Target, a PHP domain-containing protein from an Oscillospiraceae bacterium: MSFKTELHCHCGLVSACGRLSPERIVERYLEKGYTSLVITDHLSRDTFSAGNYLGADDWNAKIDFYMRSLEALEKAADGKLHILQGSEIRIDKHHAADYLIYGLDEAFLRSHTNLYSYHLKMLSETVRGAGGLFIQAHPFRNHMVVTVPELLDGVEVYNGTHTHSPFRNEIATLWADHYGMIKTSGSDLHSDKMFITGGIETKTPITCNAELIATLKGGNYTLLRNDSIFADSLDK

Starting nanobody, numbered sequentially along its chain: DVQLQASGGGSVQAGGSLRLSCVASQNIYDDDEMGWYRQVPGSQRERVALIDFDDTAYAGSVEGRFTISRDNAKNSIYLQMNNLKPEDSAVYYCRADFGRGYWGQGTQVTVSS

Backbone model:
Amino acid sequence: MSFKTELHCHCGLVSACGRLSPERIVERYLEKGYTSLVITDHLSRDTFSAGNYLGADDWNAKIDFYMRSLEALEKAADGKLHILQGSEIRIDKHHAADYLIYGLDEAFLRSHTNLYSYHLKMLSETVRGAGGLFIQAHPFRNHMVVTVPELLDGVEVYNGTHTHSPFRNEIATLWADHYGMIKTSGSDLHSDKMFITGGIETKTPITCNAELIATLKGGNYTLLRNDSIFADSLDK
Amino acid sequence: DVQLQASGGGSVQAGGSLRLSCVASQNIYDDDEMGWYRQVPGSQRERVALIDFDDTAYAGSVEGRFTISRDNAKNSIYLQMNNLKPEDSAVYYCRADFGRGYWGQGTQVTVSS
């Protein structure tokens, strides 16, 4: 028996691109037989700017808003789906890349005011120094800047949004293999029209961020992907 | 240097229609998230419509009346605004995510009673 964990998902309560309610997200993942979900809402200047956030200009108020997805997803899941906190961070307007942060909770976010305003090296060191993983999301998406491997723990080698451009996933896989980086997979789910195709598969369930980190660092998982687009041979 | 040029605003009576255009100075692709926002003086910009791949989203106040579309060959997105109401009066801005966010300068829409 294997257990599926989603690693890249956006909720309509927080992410500007998100169109799905917490209830619909949980419903969709339970239908697909997932047991765990890492919520990775956007963490950026835009998350807390016009059209998305109307609260106070105070970091704790912003994190209260940001944590709404975890709270609502846990309530909707009602113990049937383990909800873990992650983030997809985009640092300040001068950097065209997205980074998935795994293994770090609300306390980490609250203690790092304006985290998305950090310089890239400082962000990487802060996340990794706190025991988290710093993963570049969809590194070969149009307009994105590929980050030097020394600043990363890994890359997302399968992103579900690349259905019409699967070569981007193949390039990311070869890139990660060349540098010996951690490889992840994610659906990048943010609307009901999208398919749930990504994540990891494990022999035991992932129920908390400590278990997620141990699994990703240990290599004790296989990548989930759309079989019609991405060959299993790109996974080790 | 990326530019977004919004146009098509103007004055109409309630119930009328307008079509806004936003032209990017570079190629756009299906995976480029783009959208329309609006702002009245003294308020924050609010999201009106979003397009990401073939997927669209709308503010509740405009759903069923506004339609966002994309034409990659013309480096453009559009906002078709039907059955306009006085509360739709605002400066309309386009936004694009080309790895980071870019904003157009806006076009004024004024809907009279």
């Amino acid at each position: 028996m294997s257990f599926k964990t989603e690693l890249h998902c956006h909720c309509g309560l927080v992410s500007a691109c998100g169109r799905l309610s917490p209830e619909r997200i949980v419903e969709r993942y339970l239908e697909k037989g997932y047991t765990s979900l890492v919520i990775t809402d956007h963490l950026s200047r835009d998350t807390f700017s016009a059209g998305n956030y109307l609260g106070a200009d105070d970091w704790n108020a912003k994190i209260d808003f940001y944590m709404r997805s975890l709270e609502a997803l846990e309530k909707a899941a009602d113990g049937k789906l383990h909800i873990l906190q992650g983030s997809e961070i985009r640092i300040d307007k001068h950097h065209a890349a997205d980074y998935l942060i795994y293994g770090l909770d609300e306390a980490f976010l609250r203690s790092h005011t304006n985290l998305y305003s950090y310089h890239l090296k400082m962000l990487s060191e802060t996340v990794r120094g706190a025991g988290g993983l710093f993963i570049q999301a969809h590194p070969f998406r149009n307009h994105m800047v590929v980050t030097v491997p020394e600043l990363l723990d890994g890359v997302e080698v399968y992103n579900g949004t690349h259905t019409h451009s699967p070569f981007r996933n193949e390039i990311a896989t070869l890139w990660a293999d060349h540098y010996g980086m951690i490889k992840t997979s994610g659906s990048d789910l943010h609307s009901d029209k999208m398919f749930i195709t990504g994540g990891i598969e494990t022999k035991t369930p992932i129920t908390c961020n400590a278990e997620l980190i141990a699994t990703l660092k240990g290599g004790n998982y296989t990548l989930l992907r759309n079989d019609s687009i991405f060959a299993d041979s790109l996974d080790k | 240097d990326v530019q977004l040029q919004a146009s098509g605003g103007g004055s109409v009576q309630a119930g009328g229609s307008l079509r806004l255009s936003c032209v990017a100075s570079q190629n756009i692709y299906d995976d480029d998230e783009m959208g329309w926002y609006r702002q009245v003086p003294g308020s924050q910009r609010e999201r009106v419509a979003l397009i990401d791949f073939d997927d669209t989203a709308y503010a509740g106040s405009v759903e069923g009346r506004f339609t966002i579309s994309r034409d990659n060959a013309k480096n453009s997105i559009y906002l078709q605004m039907n059955n306009l109401k006085p509360e739709d009066s605002a400066v309309y801005y386009c936004r694009a995510d080309f790895g980071r966010g870019y904003w157009g300068q806006g076009t004024q829409v004024t809907v009279s009673s």

The structures and binding effects described here are a prediction model's estimates, and none has been measured.

## Variant 1: F98Y

F98Y, in the binder's CDR3, is predicted to impair binding relative to the starting design, which remains the current lead. F98 rests against target H143, whereas the tyrosine variant cannot be placed reliably on the target. The only addition is a hydroxyl, which suggests that a polar tip is unwelcome here.

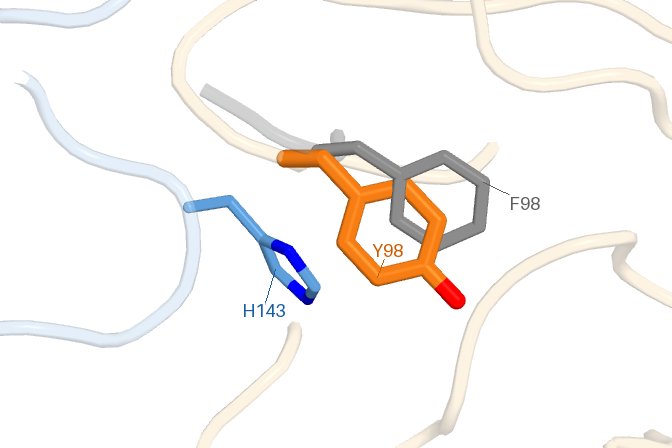
F98Y beside target H143, with the old side chain in gray, the new one in orange and the target in blue. Here and below, any dashes link polar atoms that lie close in one sampled model; only those that persist from model to model count as bonds in the text.

## Variant 2: F98L

With F98L at the same position, the nanobody is predicted to bind better, and this variant becomes the current lead. Leucine keeps the contact with target H143, and binder R100 gains one with target A96. An aromatic ring thus seems unnecessary, and a smaller hydrophobic side chain may let the loop settle closer.

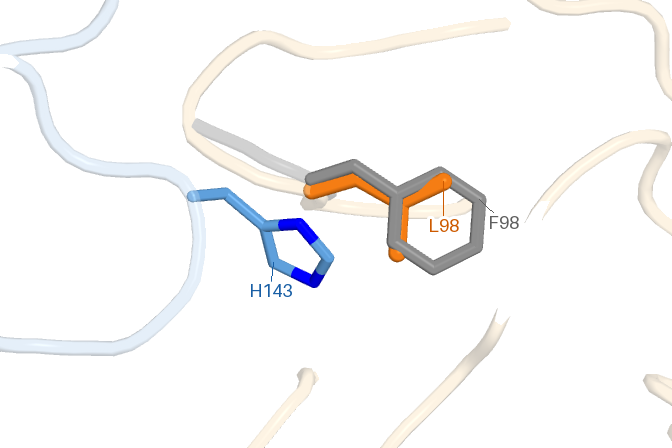
F98L next to target H143.

## Variant 3: F53N and L98Y

Pairing F53N in CDR2 with L98Y in CDR3 makes the modelled interaction far weaker. In the current lead, F53 lies against target H164 and L98 against target H143. With both made more polar, the model finds no dependable binding position. Tyrosine at 98 is already suspect, but each mutation's share of the loss is unknown.

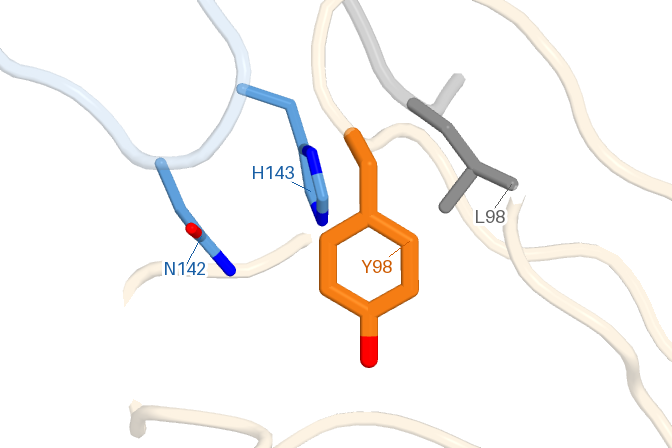
L98Y, one of the two mutations, with target N142 and H143.

## Variant 4: D32H

The CDR1 mutation D32H leaves the nanobody much less likely to bind, by the model. D32 hydrogen bonds to target H143, and with histidine the placement of the binder becomes uncertain. A bulkier, mostly neutral ring is probably a poor substitute for a compact carboxylate as the partner of that histidine.

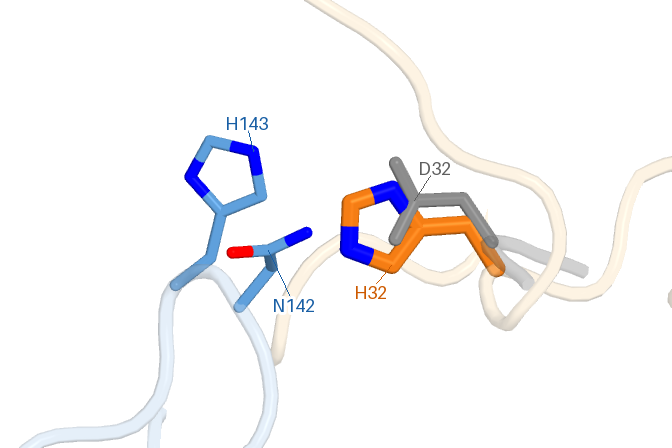
D32H near target N142 and H143.

## Variant 5: G101D

G101D, in CDR3, is predicted to improve binding and joins F98L in the current lead. Glycine only grazes target D46 and R90, while aspartate presses against both and forms a salt bridge with R90. Elsewhere, binder L50 gains contact with target R19, binder R100 hydrogen bonds to the backbone of target I91, and binder W103 hydrogen bonds to target D46. Together these gains appear to outweigh the cost of placing a negative charge near target D46.

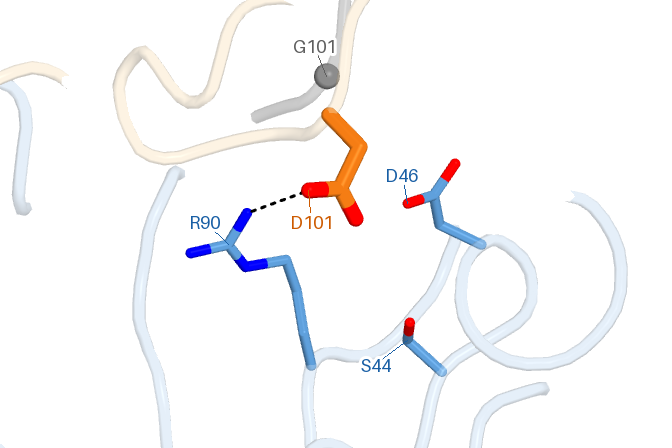
G101D among target S44, D46 and R90.

## Variant 6: D52W

The modelled interaction gets much weaker with D52W in CDR2. Aspartate forms a salt bridge with target R19 and a hydrogen bond with target H190, and tryptophan trades both for contact with target T161. Binder R100 also loses its bond to the target I91 backbone, and binder W103 its contact with target A50. The large ring seems unable to repay the lost polar pairing and may shift the binder.

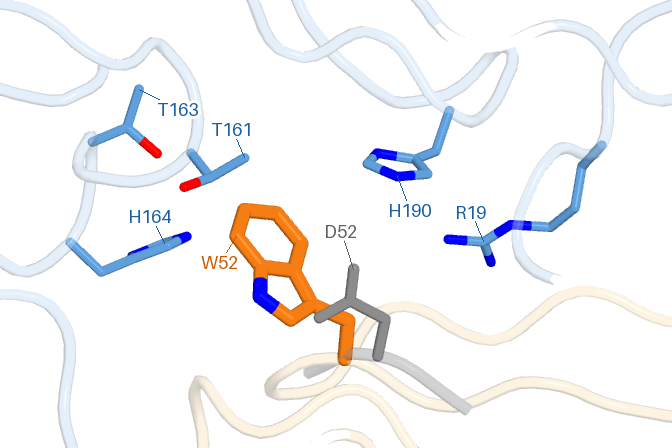
D52W with target R19, T161, T163, H164 and H190.

## Variant 7: D97L

A variant carrying D97L in CDR3 is predicted to bind far worse. D97 forms a salt bridge with target R90, and with leucine no trustworthy complex emerges. The two side chains are broadly similar in shape, so the missing charge is the likely cause.

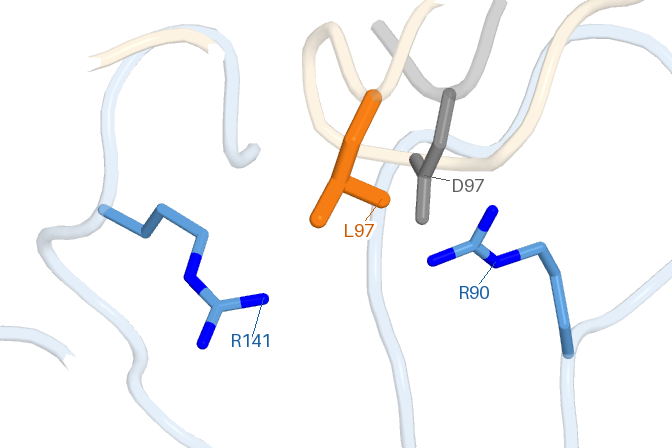
D97L beside target R90 and R141.

## Variant 8: D97Y and R100G

Together, the CDR3 mutations D97Y and R100G are predicted to impair binding severely. In the current lead, D97 pairs with target R90, while R100 touches target A96 and hydrogen bonds to the target backbone at I91, D92 and H94. With both side chains replaced, the model cannot settle on an arrangement. This variant alone does not tell which loss matters more.

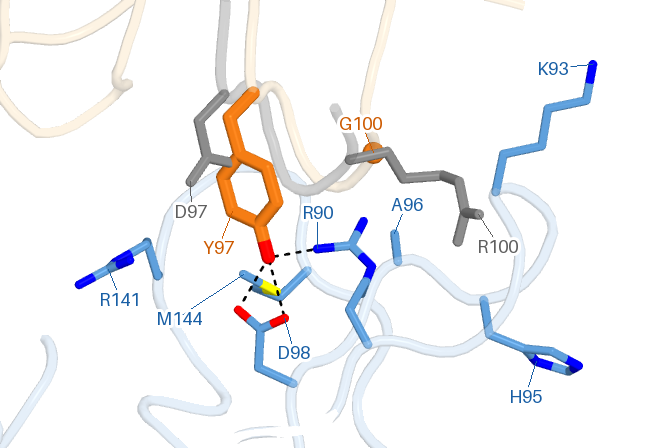
D97Y and R100G amid target residues including R90, K93, H95, A96 and R141.

## Variant 9: L98T

By the model, L98T in CDR3 makes binding much less likely. Threonine still touches target H143, but binder R100 loses its bonds to the backbone of target I91 and D92, and binder W103 leaves target A50. A shorter, more polar side chain may support the loop less well than leucine, even with the local contact intact.

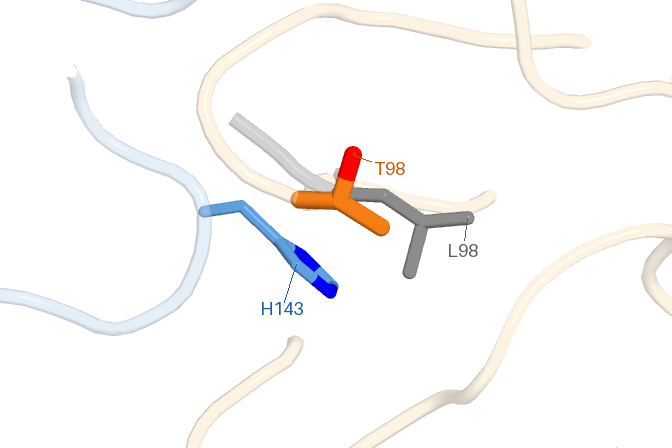
L98T next to target H143.

## Variant 10: D55W

Introducing D55W into CDR2 weakens the modelled interaction greatly. D55 forms salt bridges with target R19 and K193 and hydrogen bonds to target S191, whereas the tryptophan variant has no reliable fit. A small acid suits a site between two positive charges, and a bulky neutral ring probably crowds it while leaving both charges without this partner.

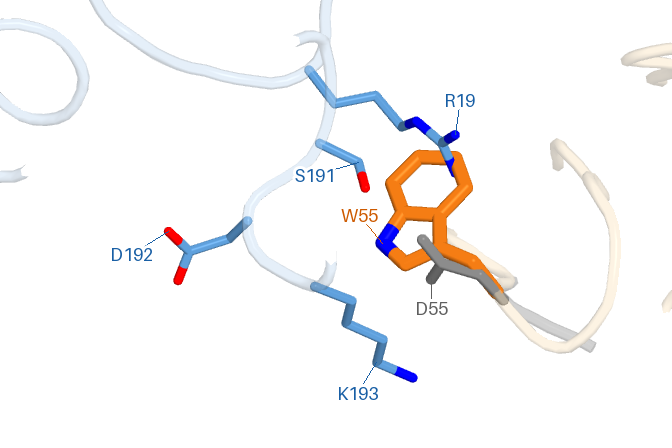
D55W, overlaid on the current lead's pose, with target R19, S191, D192 and K193.

## Variant 11: R100G

On its own, R100G in CDR3 leaves predicted binding about the same, so the current lead keeps its arginine. Glycine gives up the bonds to the target backbone at I91, D92 and H94 and the contact with target A96, and merely brushes target R90. The contacts do not explain why this costs so little. The result does point to D97Y as the main liability in variant 8.

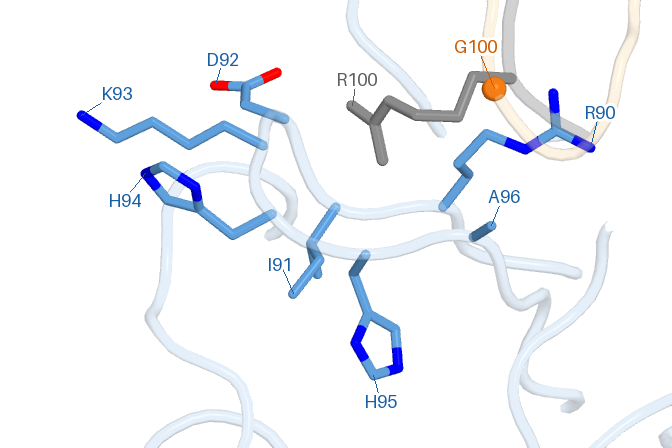
R100G alongside the target stretch from R90 to A96.

## Variant 12: E33D and D52E

With E33D in CDR1 and D52E in CDR2, the modelled interaction gets stronger, and both mutations enter the current lead. The shorter D33 retains the contact with target C17 and the salt bridge with target R19. The longer E52 keeps its own bridge to that arginine and its hydrogen bond to target H190, and now also lies against that histidine. Adjusting reach while preserving charge may refine the fit, though neither mutation can be credited separately.

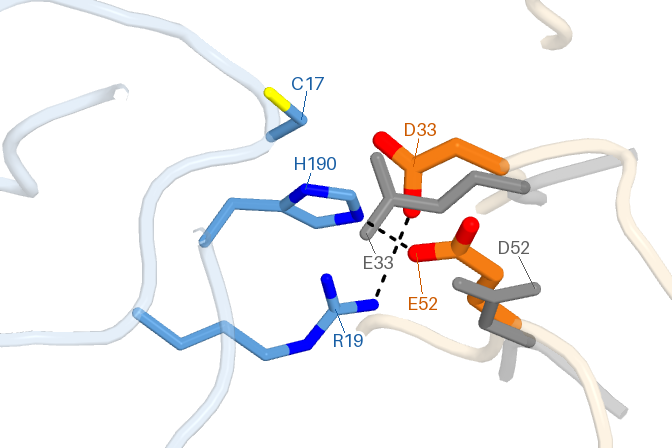
E33D and D52E with target C17, R19 and H190.

## Variant 13: L50F and G99R

The combination of L50F in CDR2 and G99R in CDR3 is predicted to bind much worse than the current lead. L50 leans on target R19, and the G99 backbone hydrogen bonds to target R90, but the variant yields no convincing complex. Both mutations add bulk, and the new arginine may also repel target R90. Either or both could be responsible.

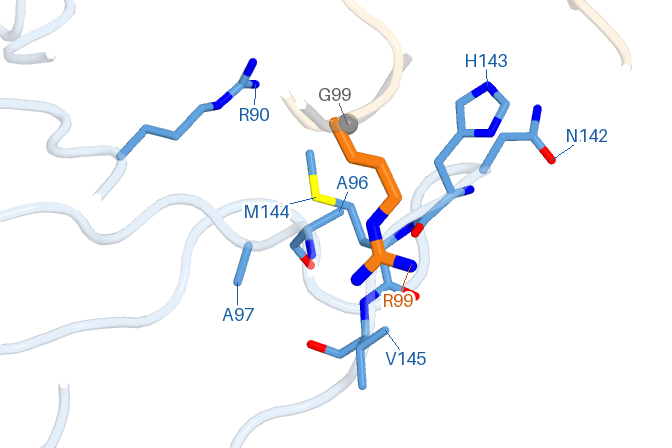
G99R, superimposed on the current lead's pose, among target residues including R90, A96, H143 and M144.

## Variant 14: D32T

D32T, in CDR1, makes the nanobody less likely to bind, by the model. The hydrogen bond to target H143 disappears, and threonine finds no lasting partner. Binder G99 also loses its bond to target R90. New hydrogen bonds, from the binder N27 backbone to target H143 and from binder R100 to the target H95 backbone, apparently fail to compensate. As with D32H, the carboxylate seems to matter.

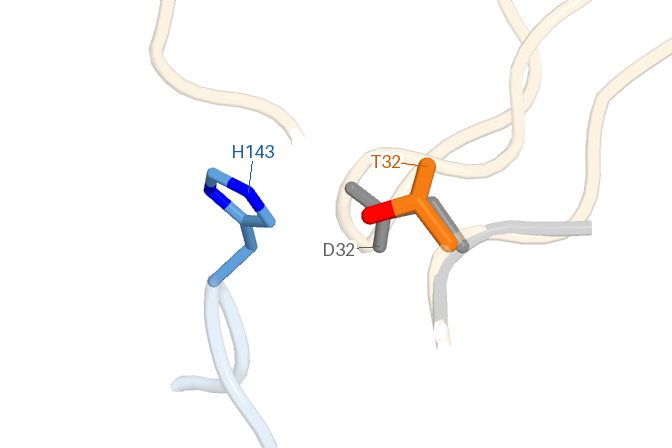
D32T near target H143.

## Variant 15: L98D

Placing an acid in CDR3 with L98D is predicted to impair binding sharply. Aspartate still meets target H143, but binder R100 loses its bonds to the backbone of target I91 and H94 while gaining contact with target H95. Since R100G has little effect, those lost bonds are probably a symptom. The likelier cause is polarity at position 98, which also fits the threonine and tyrosine results.

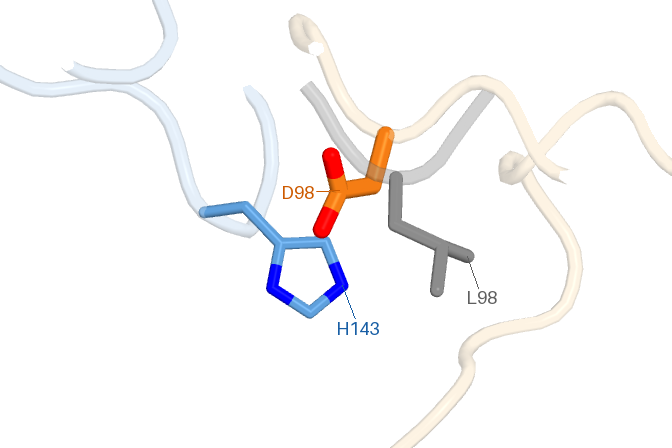
L98D beside target H143.

## Variant 16: D31W

With D31W in CDR1, the nanobody is predicted to bind far worse, and the current lead stands. D31 hydrogen bonds to target N142, whereas the model cannot position the tryptophan variant with any certainty. The indole cannot accept a hydrogen bond as a carboxylate does, and it may also be too large for the site.

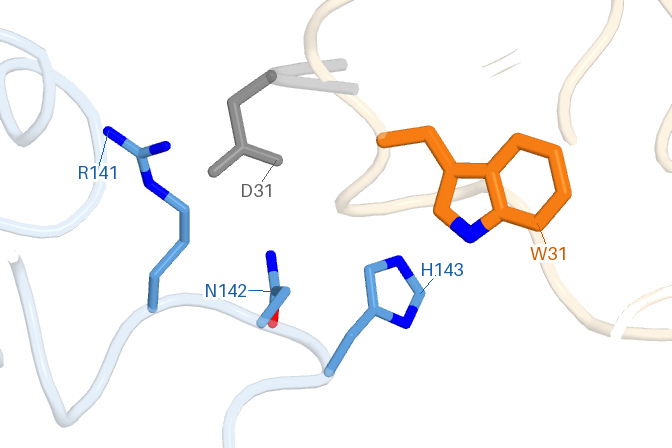
D31W, overlaid on the current lead's pose, with target R141, N142 and H143.

## The resulting design

The best design is variant 12, which carries E33D, D52E, F98L and G101D: DVQLQASGGGSVQAGGSLRLSCVASQNIYDDDDMGWYRQVPGSQRERVALIEFDDTAYAGSVEGRFTISRDNAKNSIYLQMNNLKPEDSAVYYCRADLGRDYWGQGTQVTVSS

It is predicted to bind far better than the starting nanobody, and its interface is modelled with confidence.

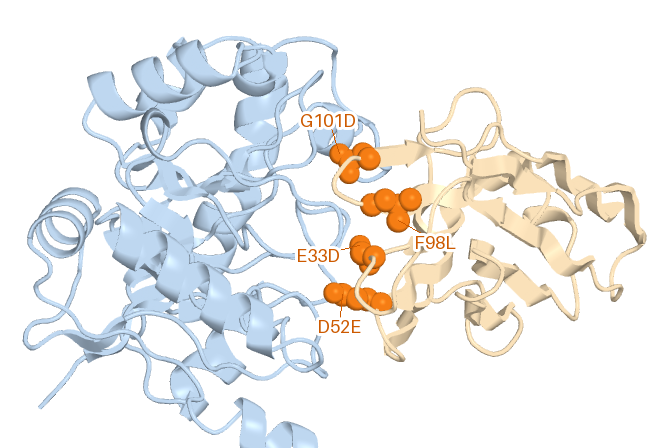
The final complex, with the target in pale blue, the binder in pale orange and the side chains that differ from the start as orange spheres.

## What this target wants from a binder

The predictions favor acidic side chains around two target arginines. Target R19 pairs with binder D33 and E52, with binder D55 nearby at target S191 and K193. Target R90 pairs with binder D97 and D101 and bonds to the backbone of binder G99. Small acids are also favored at binder positions 31 and 32, as hydrogen-bond partners for target N142 and H143.

At binder position 98, against target H143, the model prefers a moderately sized hydrophobic side chain: leucine does better than phenylalanine, while tyrosine, threonine and aspartate each weaken predicted binding. Binder R100 appears replaceable despite its many contacts. Binder L50, F53 and G99 are sensible to keep, although the evidence for them comes only from double mutations.

Above all, the predictions argue against replacing the binder's interface acids with neutral or bulky residues. They favor keeping those charges and tuning their reach.